Designing an antibody Fv against a Methylovorus DUF2171 domain-containing protein

Target sequence: MSVSHAILPGMPVLSAQNTKVGTVDGLEGTNLIKLTKDEQGQHHYIPKDWVASTDNAEVKLSCDEKRAVSEWLTQPN

Starting Fv: VH: EVKLLESGPGLVAPSESLSITCTISGFSVSDHAISWIRQPPGKGLEWLGVIKADGKLNFNSLFKSRLSITRDNSKSQVFLEMDSLQTDDTAMYYCAKMASPGVLDYWGQGTSVTVSS VL: EIVMTQSPKFMSTSIGDRVNITCKATQNALFYLTWYQQKPGQSPQALIFLADIRNTGVPARFTGSGSGTDFTLTINNVKSEDLADYFCLQTGSKPLTFGSGTKLEIK

Modelled complex:
Amino acid sequence: MSVSHAILPGMPVLSAQNTKVGTVDGLEGTNLIKLTKDEQGQHHYIPKDWVASTDNAEVKLSCDEKRAVSEWLTQPN
Amino acid sequence: EVKLLESGPGLVAPSESLSITCTISGFSVSDHAISWIRQPPGKGLEWLGVIKADGKLNFNSLFKSRLSITRDNSKSQVFLEMDSLQTDDTAMYYCAKMASPGVLDYWGQGTSVTVSS
Amino acid sequence: EIVMTQSPKFMSTSIGDRVNITCKATQNALFYLTWYQQKPGQSPQALIFLADIRNTGVPARFTGSGSGTDFTLTINNVKSEDLADYFCLQTGSKPLTFGSGTKLEIK
């Protein structure tokens, strides 16, 4: 699915069920979104391929929160 | 290979302070949160507190007034300090690496602390 | 604070049996529940994280299930090396709180 708007720092990242997964810190390489530090002070990285929509200044994912937090990366690959 | 190793005094007199060092290899101490946990003899595990990757702290409110957690990033060490020890502070003390989201995935071997006159 | 009630405290079982260990939370922990195995003389090892995701290297006979307030660790086809203490940890709310533990003995 094509992304209709830019992915910018500060945008919330939401699961398919609109639960918050994180906040965009920036892009990493060609294929990852870097998230701001979480409650443990860690950055995480999610694939751009998970993005279903960037409407309303939000990054909406195609997967649920549990899958996102179980599969996200702690370092770029 | 991820390793955590606790080093403490073994024996502490009542009313004195405890200092335990967690020495870490296999990851950067600034990239992951480190929790401290203890297990009194014959009892369950108790979470004491955490130093987050960014250096911010959270403590279990039961221990907050007596605890300090610090780290030295250049030495890859995290330190637990506890004041005013009593005999019921006797326990095995662990440090553990926290993976996101909130999993203690690697634990040290633990160090035994006995509080006795 | 979320109190985790774990049962049973002790379980004596035979090789090949199926064992269920439960943790019940006083408040919703969502899926933020980890199961640990602690073999005699060893530090805890994570078996199952996020309620039902098996850690790398953990045999398929260990499964986790549940969410919210009710969580179960199931050990199918128990083997002699499963002699250990088992406990849960909830990380959905601070302070982090552990189940009281289950000592599994093999007949």

The starting Fv covers two patches of the target. VH H32, K52, A53 and M98 meet a target loop running from K37 to Q42, and VH S100 hydrogen-bonds to target D38 and to H44 on a strand. VL F31, Y32, L50, D52 and I53, with VH P101, lie against a helical patch of target E65, K66, V69 and S70.

Every structure here, and every gain or loss of binding, is computed rather than measured. Residues are numbered sequentially along each chain, not by an antibody scheme. Each variant is built on and compared with the parent, the best design up to that point.

The VH S100→G + VH G102→L + VL L96→F variant, modelled with the target, is seemingly a stronger binder. In CDR-H3, position 100 trades its hydrogen bonds to target D38 and H44 for a backbone bond to target W72, perhaps helped by glycine's flexibility. VH L102 now packs against target Q40, which VL F96 grazes, while VH M98 loses that contact and VL F31 loses target V69. The changes share the credit, and this variant becomes the parent.

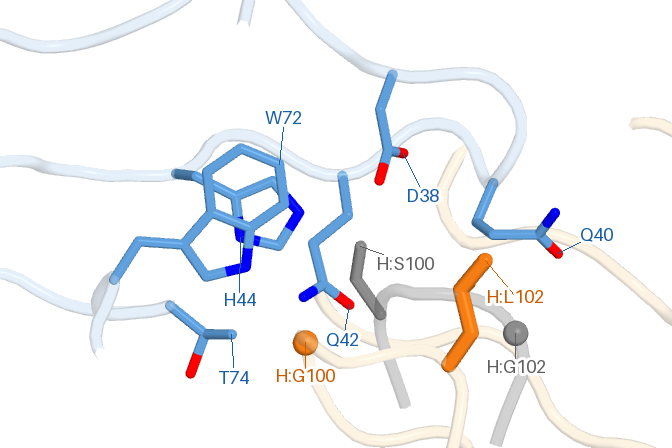
VH S100→G + VH G102→L near target D38, Q40, H44 and W72, with old side chains gray, new ones orange and target residues blue. Dashes in these pictures mark polar contacts in a single prediction; the discussion ignores those that don't recur across predictions.

VH A53→P + VL Y32→H + VL I53→W is predicted to perform far worse than the parent, and no reliable complex emerges. VH A53, in CDR-H2, makes a backbone-to-backbone hydrogen bond with target Q40, and proline has no amide hydrogen to donate. Tryptophan may also be too bulky where VL I53 rests on target K66.

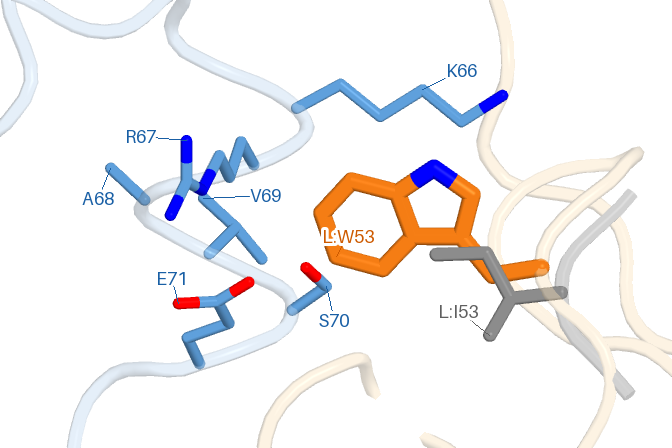
VL I53→W laid onto the parent's pose, beside target K66 to E71.

The VH A33→L + VH A53→H + VH D54→N changes sharply reduce predicted affinity and leave the binding mode uncertain. In the parent, A33 skims target Q40 and Q42, while A53 and D54 sit against target G41. Enlarging both alanines plausibly crowds this loop, though no one change can be singled out.

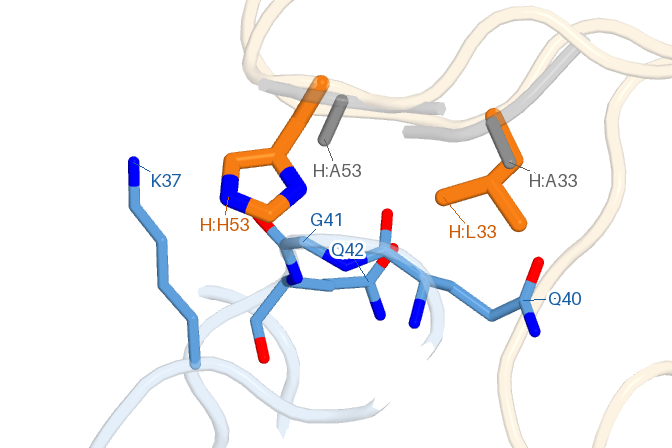
VH A53→H + VH A33→L laid onto the parent's pose, near target Q40, G41 and Q42.

With VL Y32→E, predicted binding worsens greatly, and the Fv has no dependable placement. This CDR-L1 tyrosine only brushes target E65 and V69 in the parent. Glutamate removes the ring and brings a negative charge toward target E65, so repulsion may contribute.

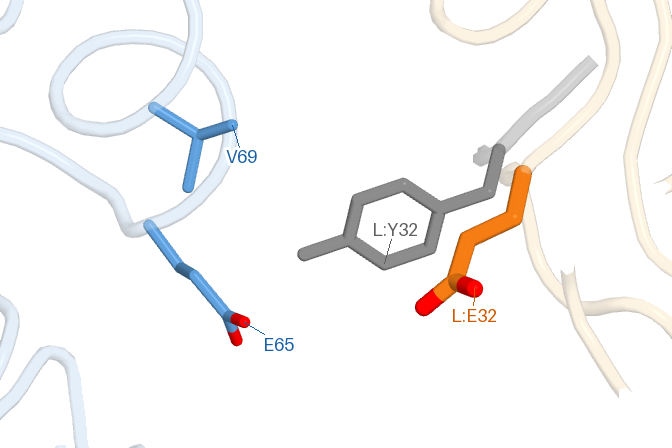
VL Y32→E laid onto the parent's pose, next to target E65 and V69.

The modelled VH A53→Q variant is seemingly a far weaker binder, without a settled pose. Glutamine could still make alanine's backbone bond to target Q40, so the likelier problem is room for a long side chain against target G41.

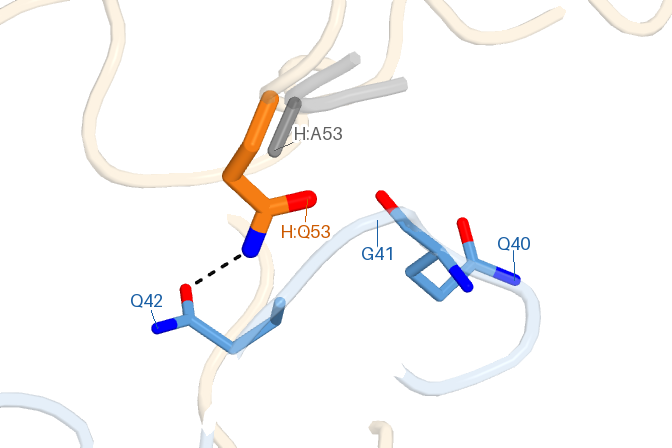
VH A53→Q beside target Q40, G41 and Q42.

Against the target, VL D52→S is predicted to perform far worse than the parent. The CDR-L2 aspartate forms a salt bridge with target K66, which short, neutral serine cannot replace. No trustworthy complex remains, suggesting that this charge pair anchors VL to the helix.

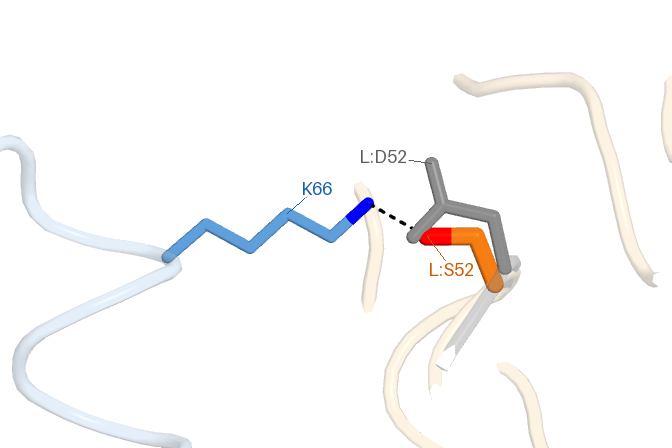
VL D52→S with target K66.

The VH D54→T + VH G100→Y + VH P101→W changes greatly reduce computed affinity, and docking becomes uncertain. Two large rings enter CDR-H3, where G100 bonds to target W72 through its backbone and P101 lightly meets target V69, S70 and W72. They may not fit, although altering D54 against target G41 could also matter.

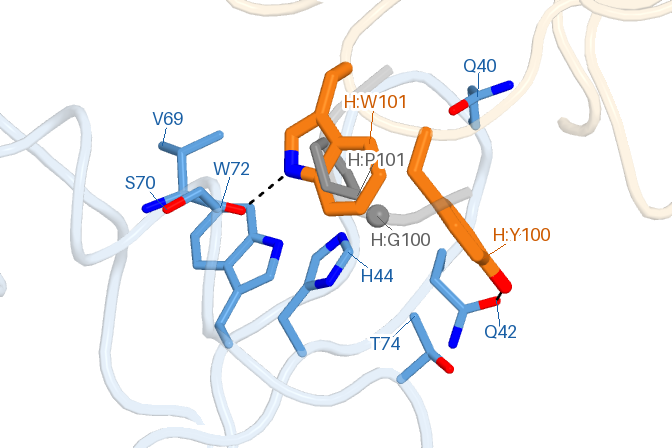
VH G100→Y + VH P101→W among target H44, V69, S70 and W72.

For VH A53→N + VL F31→E + VL Y32→M, predicted binding falls steeply, with no credible pose. VH position 53 again grows beside target G41, and VL loses two aromatic rings. One of them, F31, packs on target E65 and K66, and its replacement puts an acid near the target's glutamate. Any of these could be responsible.

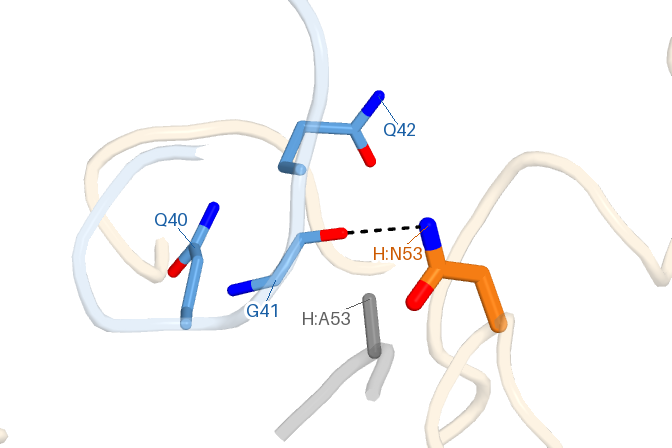
VH A53→N next to target Q40, G41 and Q42.

Modelled with the target, VH K52→E appears to be a much weaker binder and finds no clear position. The CDR-H2 lysine hydrogen-bonds to the backbone of target E39 and lies along E39 and Q40. Glutamate cannot donate that bond and is probably repelled by this acidic part of the loop.

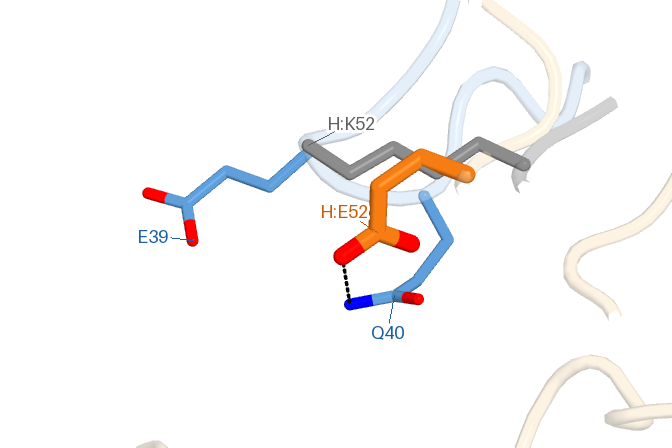
VH K52→E facing target E39 and Q40.

The VH H32→S + VH D54→W + VL K94→D variant is predicted to do far worse than the parent, and its pose is unresolved. In CDR-H1, H32 hydrogen-bonds to target Q42 and packs on T74, and serine may be too short for either. Tryptophan adds bulk by target G41, while VL K94 had only glancing contact with target E39 and Q40. Their effects cannot be separated.

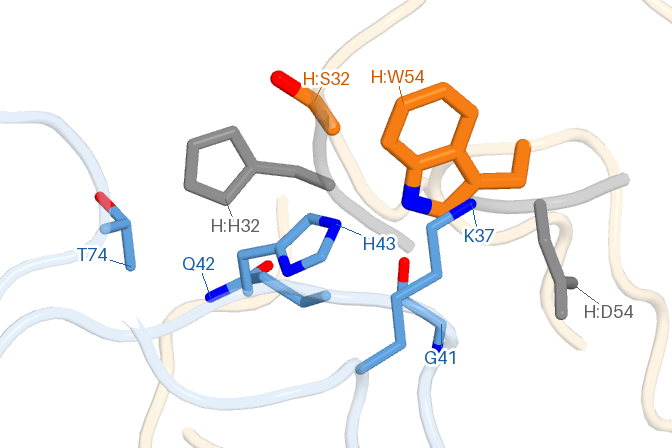
VH D54→W + VH H32→S laid onto the parent's pose, near target G41, Q42 and T74.

The VH D31→S + VH G100→D + VH P101→I changes reduce predicted affinity and give no reliable complex. D31 and P101 touch the target only lightly in the parent. Aspartate at 100 may disturb the backbone bond to target W72 or repel target D38, but the cause is not isolated.

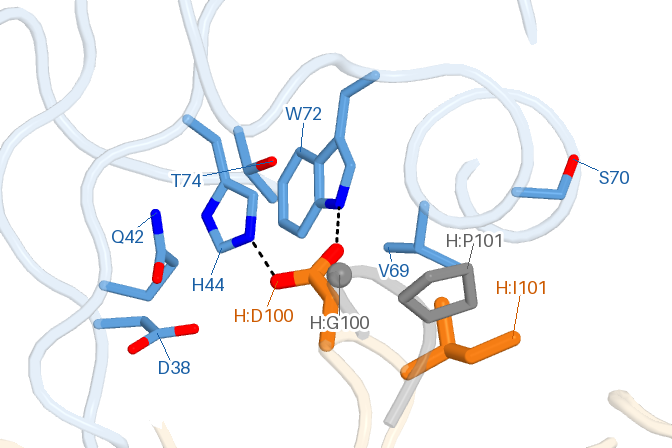
VH G100→D + VH P101→I near target D38, H44, V69 and W72.

With VH P101→V, computed binding worsens sharply and the placement of the Fv is in doubt. Proline's faint contacts with target V69, S70 and W72 do not explain so large a loss. A side chain that branches close to the backbone may suit this spot in CDR-H3 poorly.

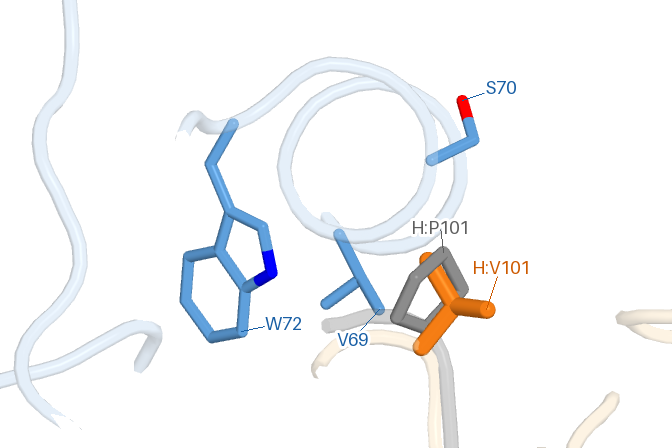
VH P101→V beside target V69, S70 and W72.

The VH H32→Y variant, modelled in complex, is seemingly a far stronger binder. Tyrosine gives up histidine's hydrogen bond to target Q42 but packs on target Q75 as well as T74. VH A33 gains a backbone bond to Q42 and VH D31 settles against Q75, while VH D54 leaves target G41. The larger ring probably seats CDR-H1 better, and this variant is the new parent.

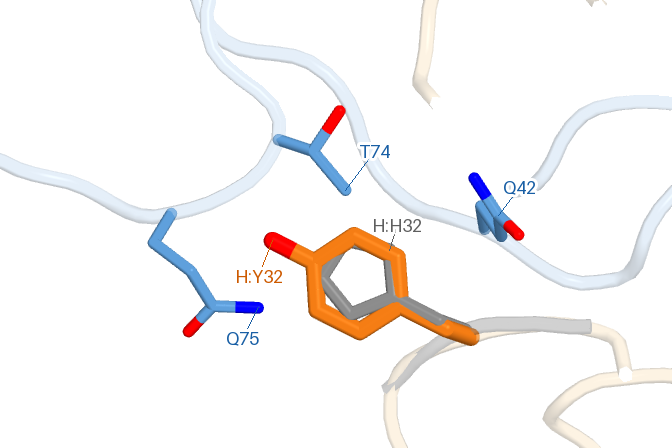
VH H32→Y with target Q42, T74 and Q75.

Against the target, VL K94→E is predicted to perform better than the parent. The CDR-L3 lysine, by now bonded to the backbone of target E39, gives way to a glutamate that hydrogen-bonds to target Q40. VL F96 packs on Q40, VH D54 on target G41 and VL L50 on target K66, though VH D31 loses target Q75. The closer hold on Q40 may outweigh placing an acid by an acidic loop. The change is carried forward.

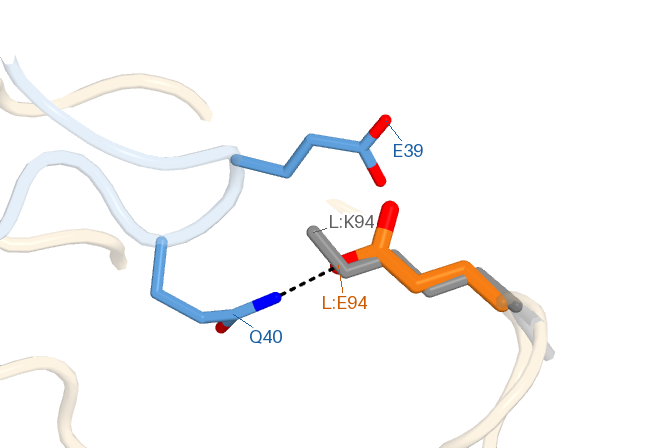
VL K94→E near target E39 and Q40.

The VH Y32→V + VH A99→Q + VL F96→Y changes greatly reduce predicted affinity. Valine loses tyrosine's packing on target T74 and merely grazes Q42, and VH Q99 finds no lasting partner. The backbone bonds from VH A33 to target Q42 and from VH G100 to target W72 disappear, as does VH A53's packing on Q42. VL Y96 gains a hydrogen bond to target Q40, apparently too little to compensate.

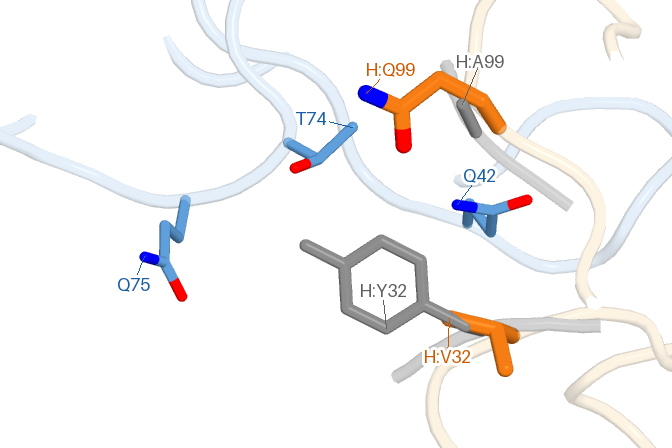
VH Y32→V + VH A99→Q beside target Q42, T74 and Q75.

For VH A99→S + VH P101→Q + VL L30→S, predicted binding improves. Where proline packed on target V69, glutamine hydrogen-bonds to the backbone of target V69 and W72 and rests on S70, so a flexible polar side chain seems to suit this spot. VH S99 adds a backbone bond to target Q42, while VL position 30 has no steady contact before or after. VH D31 regains target Q75 and VH M98 regains Q40. In exchange, VL E94 sits near the like-charged target E39, VL Y32 loses a hydrogen bond to target E65, and VH A53 and VL L50 shed some packing. All three changes are kept, with none individually credited.

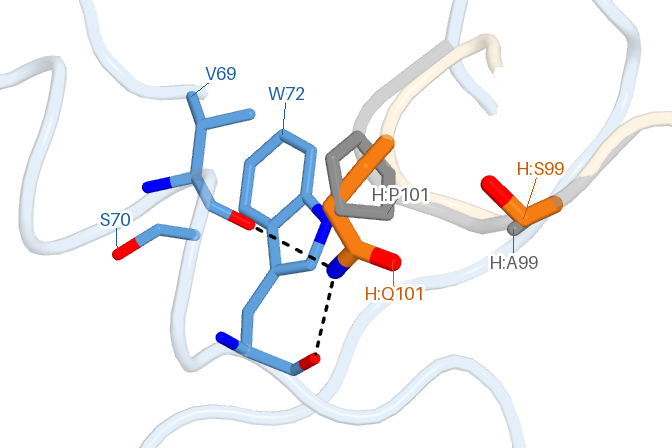
VH P101→Q + VH A99→S with target V69, S70 and W72.

That variant is the best overall, with a confidently modelled interface and far better predicted binding than the starting Fv. It carries VH Y32, S99, G100, Q101 and L102, and VL S30, E94 and F96.

Final Fv: VH: EVKLLESGPGLVAPSESLSITCTISGFSVSDYAISWIRQPPGKGLEWLGVIKADGKLNFNSLFKSRLSITRDNSKSQVFLEMDSLQTDDTAMYYCAKMSGQLVLDYWGQGTSVTVSS VL: EIVMTQSPKFMSTSIGDRVNITCKATQNASFYLTWYQQKPGQSPQALIFLADIRNTGVPARFTGSGSGTDFTLTINNVKSEDLADYFCLQTGSEPFTFGSGTKLEIK

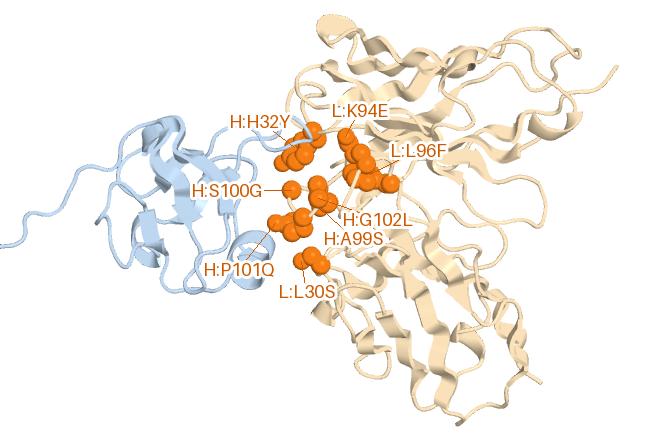
The whole final complex, with the target pale blue, the Fv pale orange and side chains that differ from the start as orange spheres.

The predictions favor a binder that holds the target's E39 to Q42 loop closely, largely through backbone hydrogen bonds. That means a lysine at VH 52 for target E39, a small alanine at VH 53 against Q40 and G41, and the backbones of VH 33 and 99 meeting Q42. Target Q40 also takes a glutamate from VL 94 and packing from VH M98 and VL F96.

Farther along the target, the predictions favor a tyrosine at VH 32 over T74 and Q75, the clearest single gain. Glycine at VH 100 and glutamine at VH 101 supply bonds to target W72 and V69, though each arrived alongside other changes. Target K66 calls for an aspartate at VL 52, flanked by hydrophobic VL F31, L50 and I53.

The changes to avoid, on these predictions, are replacing VH A53 with anything larger, putting an acid at VH 52 or VL 32, removing the charge at VL 52 and placing valine at VH 101. Small side chains at VH 32, and tyrosine or aspartate at VH 100, also fare poorly, but are seen only in combination.